The target is an acyl carrier protein from Pseudomonas, a type of protein that carries growing acyl chains between enzymes.

Target sequence: MDIKTQIETLLSSFWDKRAQDIIDDPLSTDELGAPLDSISAVDAFVGIDKLVQRKLPVELIIRHGGYNSKVQFITEITDKVLRHLKEQPK

Its site combines short helices and loops, with nonpolar residues such as Ile39, Val42 and Val58 among acidic ones such as Asp37, Asp43 and Asp49. The binder, an 87-residue miniprotein, faces it with helices 3 and 4.

Starting binder: SDEDDDKLVEEIKKLLEEVLEKADDGDDKDEIVDLLDQVRDLIMKLSGKFSPRFIRSSLKAIDEIIENGGDVDERGEYKLELIARFF

Predicted complex (target, then binder):
């Protein structure tokens, strides 16, 4: 499995777990809004850092306003991570 | 009230800036915990007009640092900056 697919898989799993946590929270009212805020998105990088073997500059990769959809989350982060890896090879 | 929230937000931002300065200096972890306890208490006083998701994420980030003994790494600093900026 190539690095792009591995990144996308990690992000997909992260999104799905966060969506389940929101559904399971009886006080949650966020089903229609921005599903993943930028503070929470930082935590997705624990797994990505291990995968790519470096501490990524999350402040340059994460959207400040968060993400409105799973596709946006996966696509934008994957593209920025891959661009960063290309510009700063090991 | 709106005016009470404005005062709380101003104090929250002030305390977070102080935490970030102490984290950059690399010392005073007990003081960082004390300051973040105060921030947590102030956030809990905010009215219900603030986004519940943002409040929950902010409290979680603060609690993680407190549970880690006041140790703030680069990503923790970024989270605190987002909290201060987004209020």

All structures and binding effects here are computed, not measured. Each mutant is compared with the reference, the best design so far.

## Mutant 1

Q: Binder Ser58 grazes target Ile39, and binder Glu64 has no steady contact. Does S58N+E64R leave affinity intact?

A: No, predicted affinity drops. No reliable pose emerges, so neither substitution can be singled out.

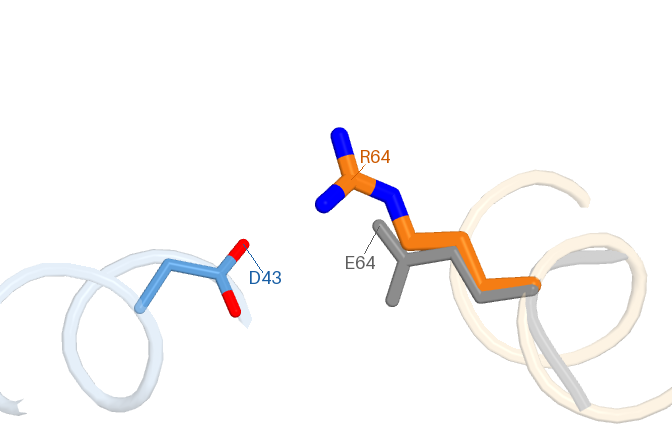
E64R overlaid on the reference pose near target Asp43, with the old side chain gray, the new one orange and target residues blue. These views use one predicted model apiece and draw its polar contacts as dashes; the description keeps to bonds found in a majority of the models.

## Mutant 2

Q: Binder Phe54 and Ile83 pack against target Ile39, Arg75 brushes target Val42 and Val46, and Arg56 has no steady partner. Is F54L+R56K+R75K+I83L better, worse or equivalent?

A: It is predicted to be worse, with no dependable pose. Reshaping two contacts with Ile39 may be the cause.

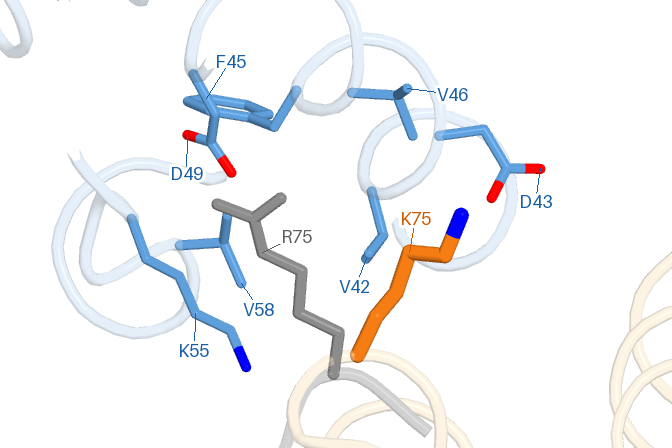
R75K overlaid on the reference pose near target Val42, Val46 and Asp49.

## Mutant 3

Q: Binder Glu64 makes no lasting contact. What happens to binding with E64D?

A: Predicted binding stays put. Aspartate keeps the charge and likewise finds no partner.

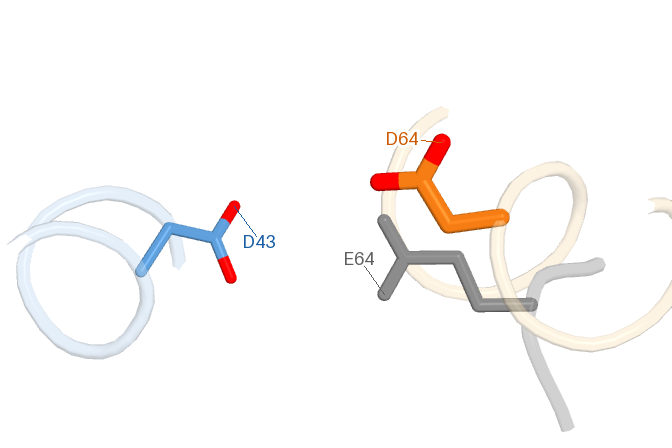
E64D near target Asp43.

## Mutant 4

Q: Binder Arg53 hydrogen-bonds to the target's Ala34 backbone and packs against Pro35 and Asp37. Is binding lower or higher after R53G?

A: Neither; the prediction is essentially the same. Glycine only grazes Asp37, suggesting that arginine's contacts add little.

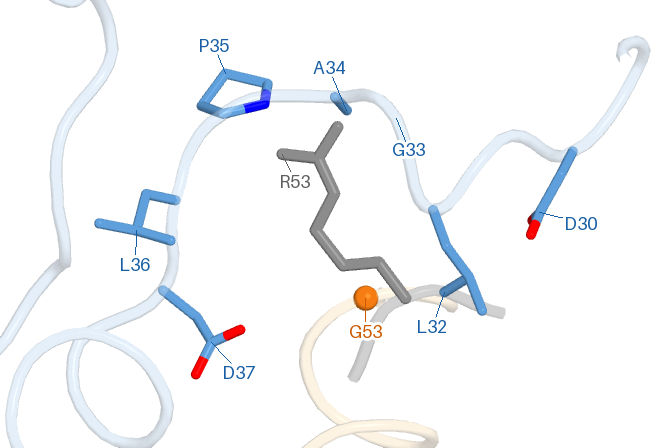
R53G near target Ala34, Pro35 and Asp37.

## Mutant 5

Q: Binder Arg56 has no steady partner. Briefly, how does R56A affect binding?

A: No effect is predicted. Alanine also makes no contact, and the starting design remains the reference.

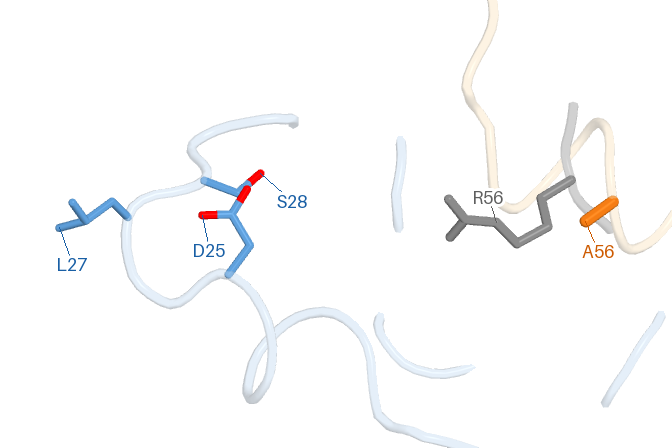
R56A near target Asp25, Leu27 and Ser28.

## Mutant 6

Q: Binder Leu82 rests on target Ser38 and Ile39, while Phe86 has no stable contact. Does L82M+F86H leave affinity intact?

A: Predicted affinity actually rises greatly, making this the reference. Met82 packs against target His64, perhaps helped by its flexible reach, while His86 has no steady partner. The credit cannot be divided between them.

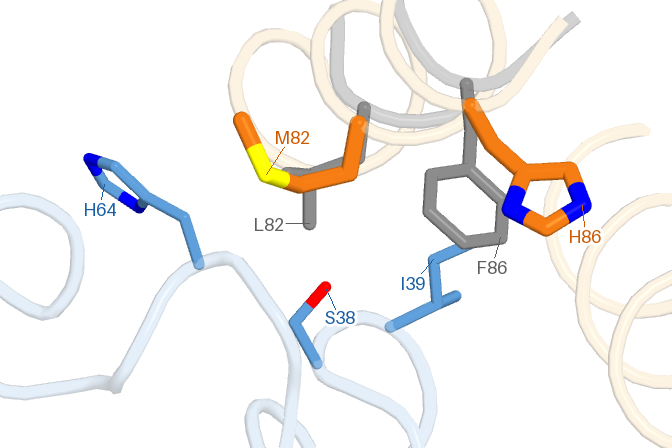
L82M+F86H near target Ser38, Ile39 and His64.

## Mutant 7

Q: Binder Arg85 lightly touches target His64. Does R85V make a better, worse or equivalent binder?

A: A worse one, as modelled. Valine still grazes His64, but the pose shifts and binder Arg75 trades its salt bridge with target Asp49 for one with Asp43. Arg85 may help position the binder.

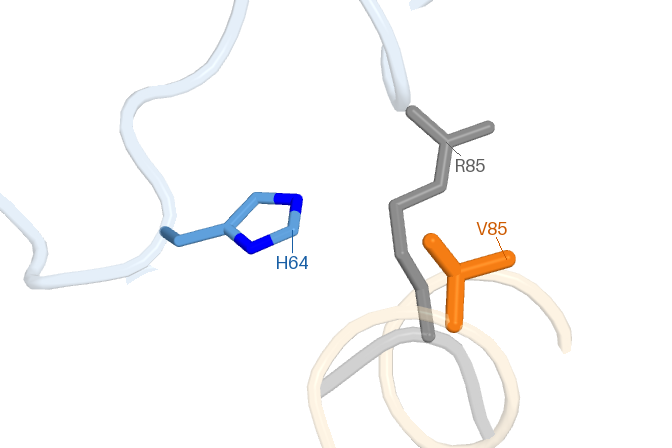
R85V near target His64, with the old binder overlaid on the new pose.

## Mutant 8

Q: Binder Pro52 brushes target Thr29, and Arg56 now pairs with target Asp25. Binder Ser57 hydrogen-bonds to target Asp37 and Ser40 and, like Ile83, packs against target Ile39. What happens with P52Y+R56V+S57M+I83Y?

A: Predicted binding falls sharply, and no reliable pose remains. Methionine cannot replace serine's hydroxyl bonds, and the larger side chains may crowd the interface.

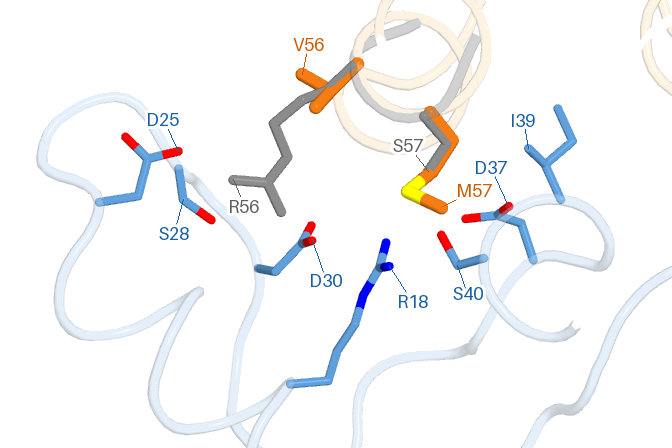
S57M+R56V overlaid on the reference pose near target Asp25, Asp37, Ile39 and Ser40.

## Mutant 9

Q: Binder Arg75 forms a salt bridge with target Asp49, hydrogen-bonds to the Leu56 backbone and packs against Val42, Lys55 and Val58. Is binding lower or higher after R75V?

A: Much lower, by prediction. The pose shifts and valine packs only against target Val46, probably because it lacks arginine's reach and charge.

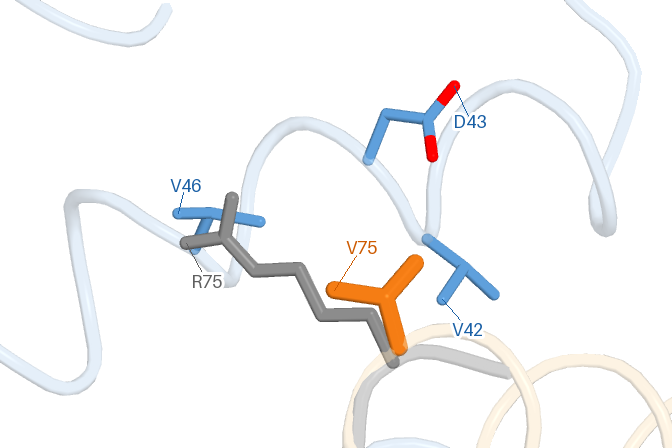
R75V near target Val42, Asp43 and Val46, with the old binder overlaid on the new pose.

## Mutant 10

Q: Binder Lys60 grazes target Asp43, and Arg85 grazes target His64. Briefly, what does K60N+R85W do?

A: It severely impairs predicted binding. Asn60 has no steady contact, Trp85 lies against target Glu59, and the shifted pose pulls binder Arg75 off target Asp49 and Leu56. Losing two positive charges beside an acidic site may contribute.

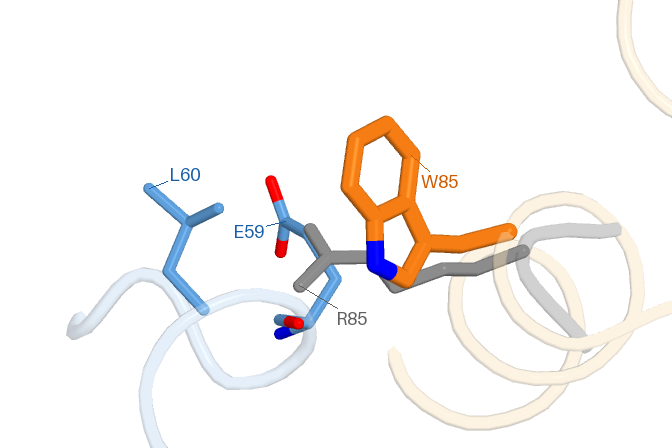
R85W near target Glu59 and Leu60, with the old binder overlaid on the new pose.

## Mutant 11

Q: Binder Glu81 has no steady contact. Does E81K leave affinity intact?

A: Predicted affinity actually increases, and this becomes the reference. Lys81 has no steady partner either, though binder Asp73 gains a salt bridge with target Lys55. The charge reversal plausibly suits the acidic target at a distance.

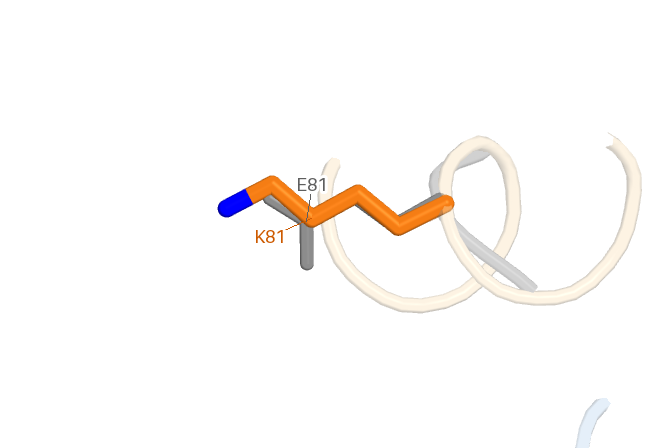
E81K, with no target residue close enough to draw.

## Mutant 12

Q: Binder Arg85 now packs against target His64. Is R85V better, worse or equivalent in this setting?

A: Far worse, as computed. Valine lies against target Glu59, the pose shifts, and binder Lys60 loses a salt bridge with target Asp43. Arginine's length or charge again seems to steady the arrangement.

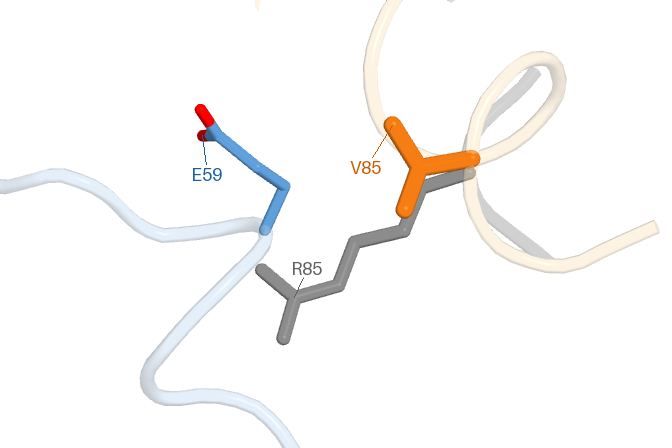
R85V near target Glu59, with the old binder overlaid on the new pose.

## Mutant 13

Q: Binder Arg75 still holds target Asp49 and the Leu56 backbone. What happens with R75L?

A: Predicted binding drops steeply. Leucine packs against target Val42, Asp43 and Val46 in a shifted pose. As with valine, nonpolar packing apparently cannot replace arginine's polar bonds.

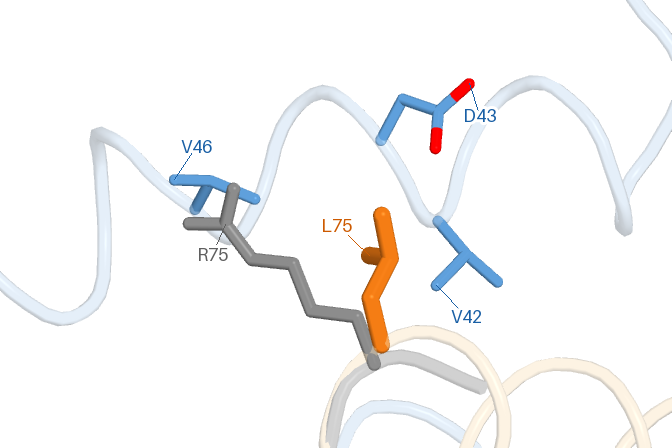
R75L near target Val42, Asp43 and Val46, with the old binder overlaid on the new pose.

## Mutant 14

Q: Binder Asp4 and Met44 have no steady contacts, Arg56 pairs with target Asp25, and Met82 rests on target His64. Is binding lower or higher after D4E+M44I+R56A+M82V?

A: It is predicted to be far lower. The Asp25 bridge disappears, Val82 packs against target Ile39, and binder Tyr78 also lets go of His64. Those losses may explain the drop, though no substitution is isolated.

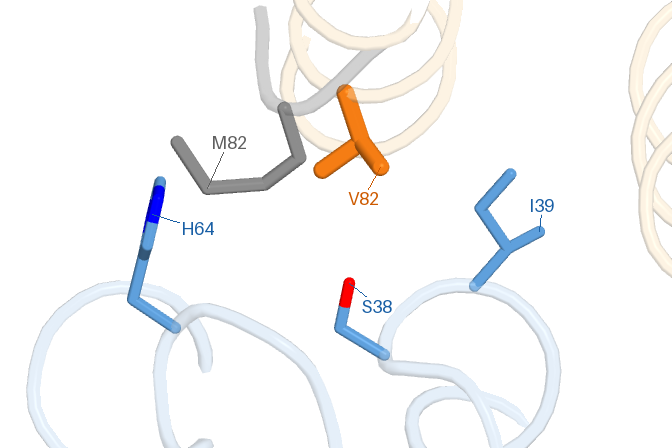
M82V near target Ser38, Ile39 and His64.

## Mutant 15

Q: Binder Arg53 pairs with target Asp30, and Ser58 brushes target Ile39. Binder Tyr78 packs against target Val42, Val58, Glu59 and Ile62 and hydrogen-bonds to His64, which binder Met82 also touches. Briefly, what does R53G+S58A+Y78R+M82V do?

A: It improves predicted binding and becomes the reference. Gly53 and Ala58 make only glancing contact. In a shifted pose, Arg78 takes over target Asp49 and the Leu56 backbone, while binder Arg75 pairs with target Asp43. Val82 nestles against target Ser38, Ile39, Val42 and Glu59. Engaging both aspartates may drive the gain, and valine's fit seems to depend on its neighbours.

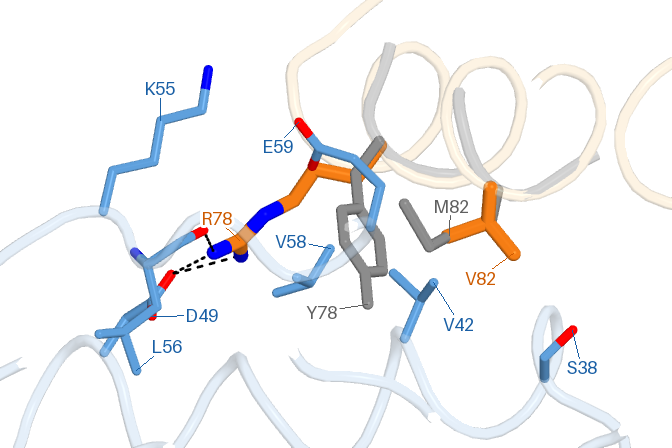
Y78R+M82V near target Val42, Asp49, Leu56 and Glu59, with the old binder overlaid on the new pose.

## Mutant 16

Q: Binder Phe54 packs against target Ile39, while Arg78 bonds to target Asp49 and Leu56 and lies along Val42 and Val58. Does F54T+R78L leave affinity intact?

A: No, predicted affinity drops sharply. Thr54 only skims target Asp37 and Ile39, and Leu78 keeps the valine contacts but neither polar bond. Either loss could be responsible.

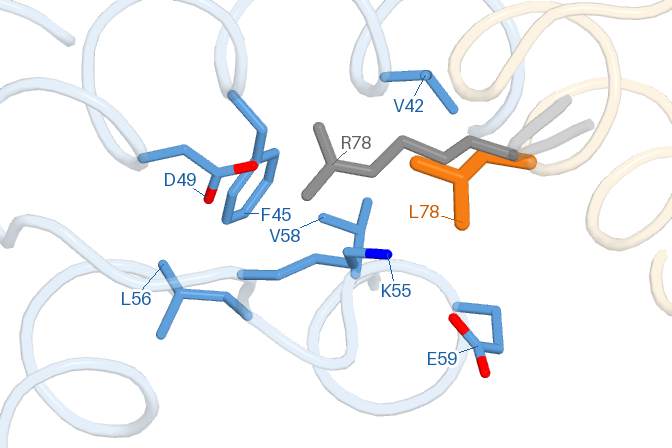
R78L near target Val42, Asp49, Leu56 and Val58.

## What the target wants

The best design is mutant 15, predicted to bind far better than the start. It carries R53G+S58A+Y78R+E81K+L82V+F86H.

Final binder: SDEDDDKLVEEIKKLLEEVLEKADDGDDKDEIVDLLDQVRDLIMKLSGKFSPGFIRSALKAIDEIIENGGDVDERGERKLKVIARHF

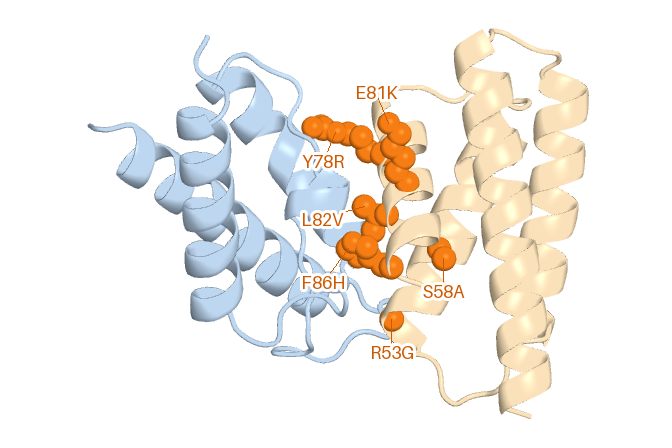
The final complex, with the target pale blue, the binder pale orange and side chains that differ from the start as orange spheres.

The predictions favor nonpolar packing around target Ile39, supplied by binder Phe54, Val82 and Ile83, with a small hydroxyl at binder position 57 for target Asp37 and Ser40. Beside this they favor long, positive side chains: binder Arg75 and Lys79 for target Asp43, and binder Arg78 for target Asp49 and the Leu56 backbone. Binder Lys81 and Arg85 lie against target Glu59, and binder His86 ends up hydrogen-bonded to target Ser38, His64 and the Glu59 backbone.

The predictions disfavor nonpolar replacements for binder Arg75 or Arg85 and, less certainly, Arg78. Combinations that disturb the Ile39 contacts of binder positions 54, 57 or 83 also fare poorly. Positions 53, 56 and 64 tolerate the single substitutions tried in the starting design, but contacts change as the pose moves, so each substitution needs judging in its current setting.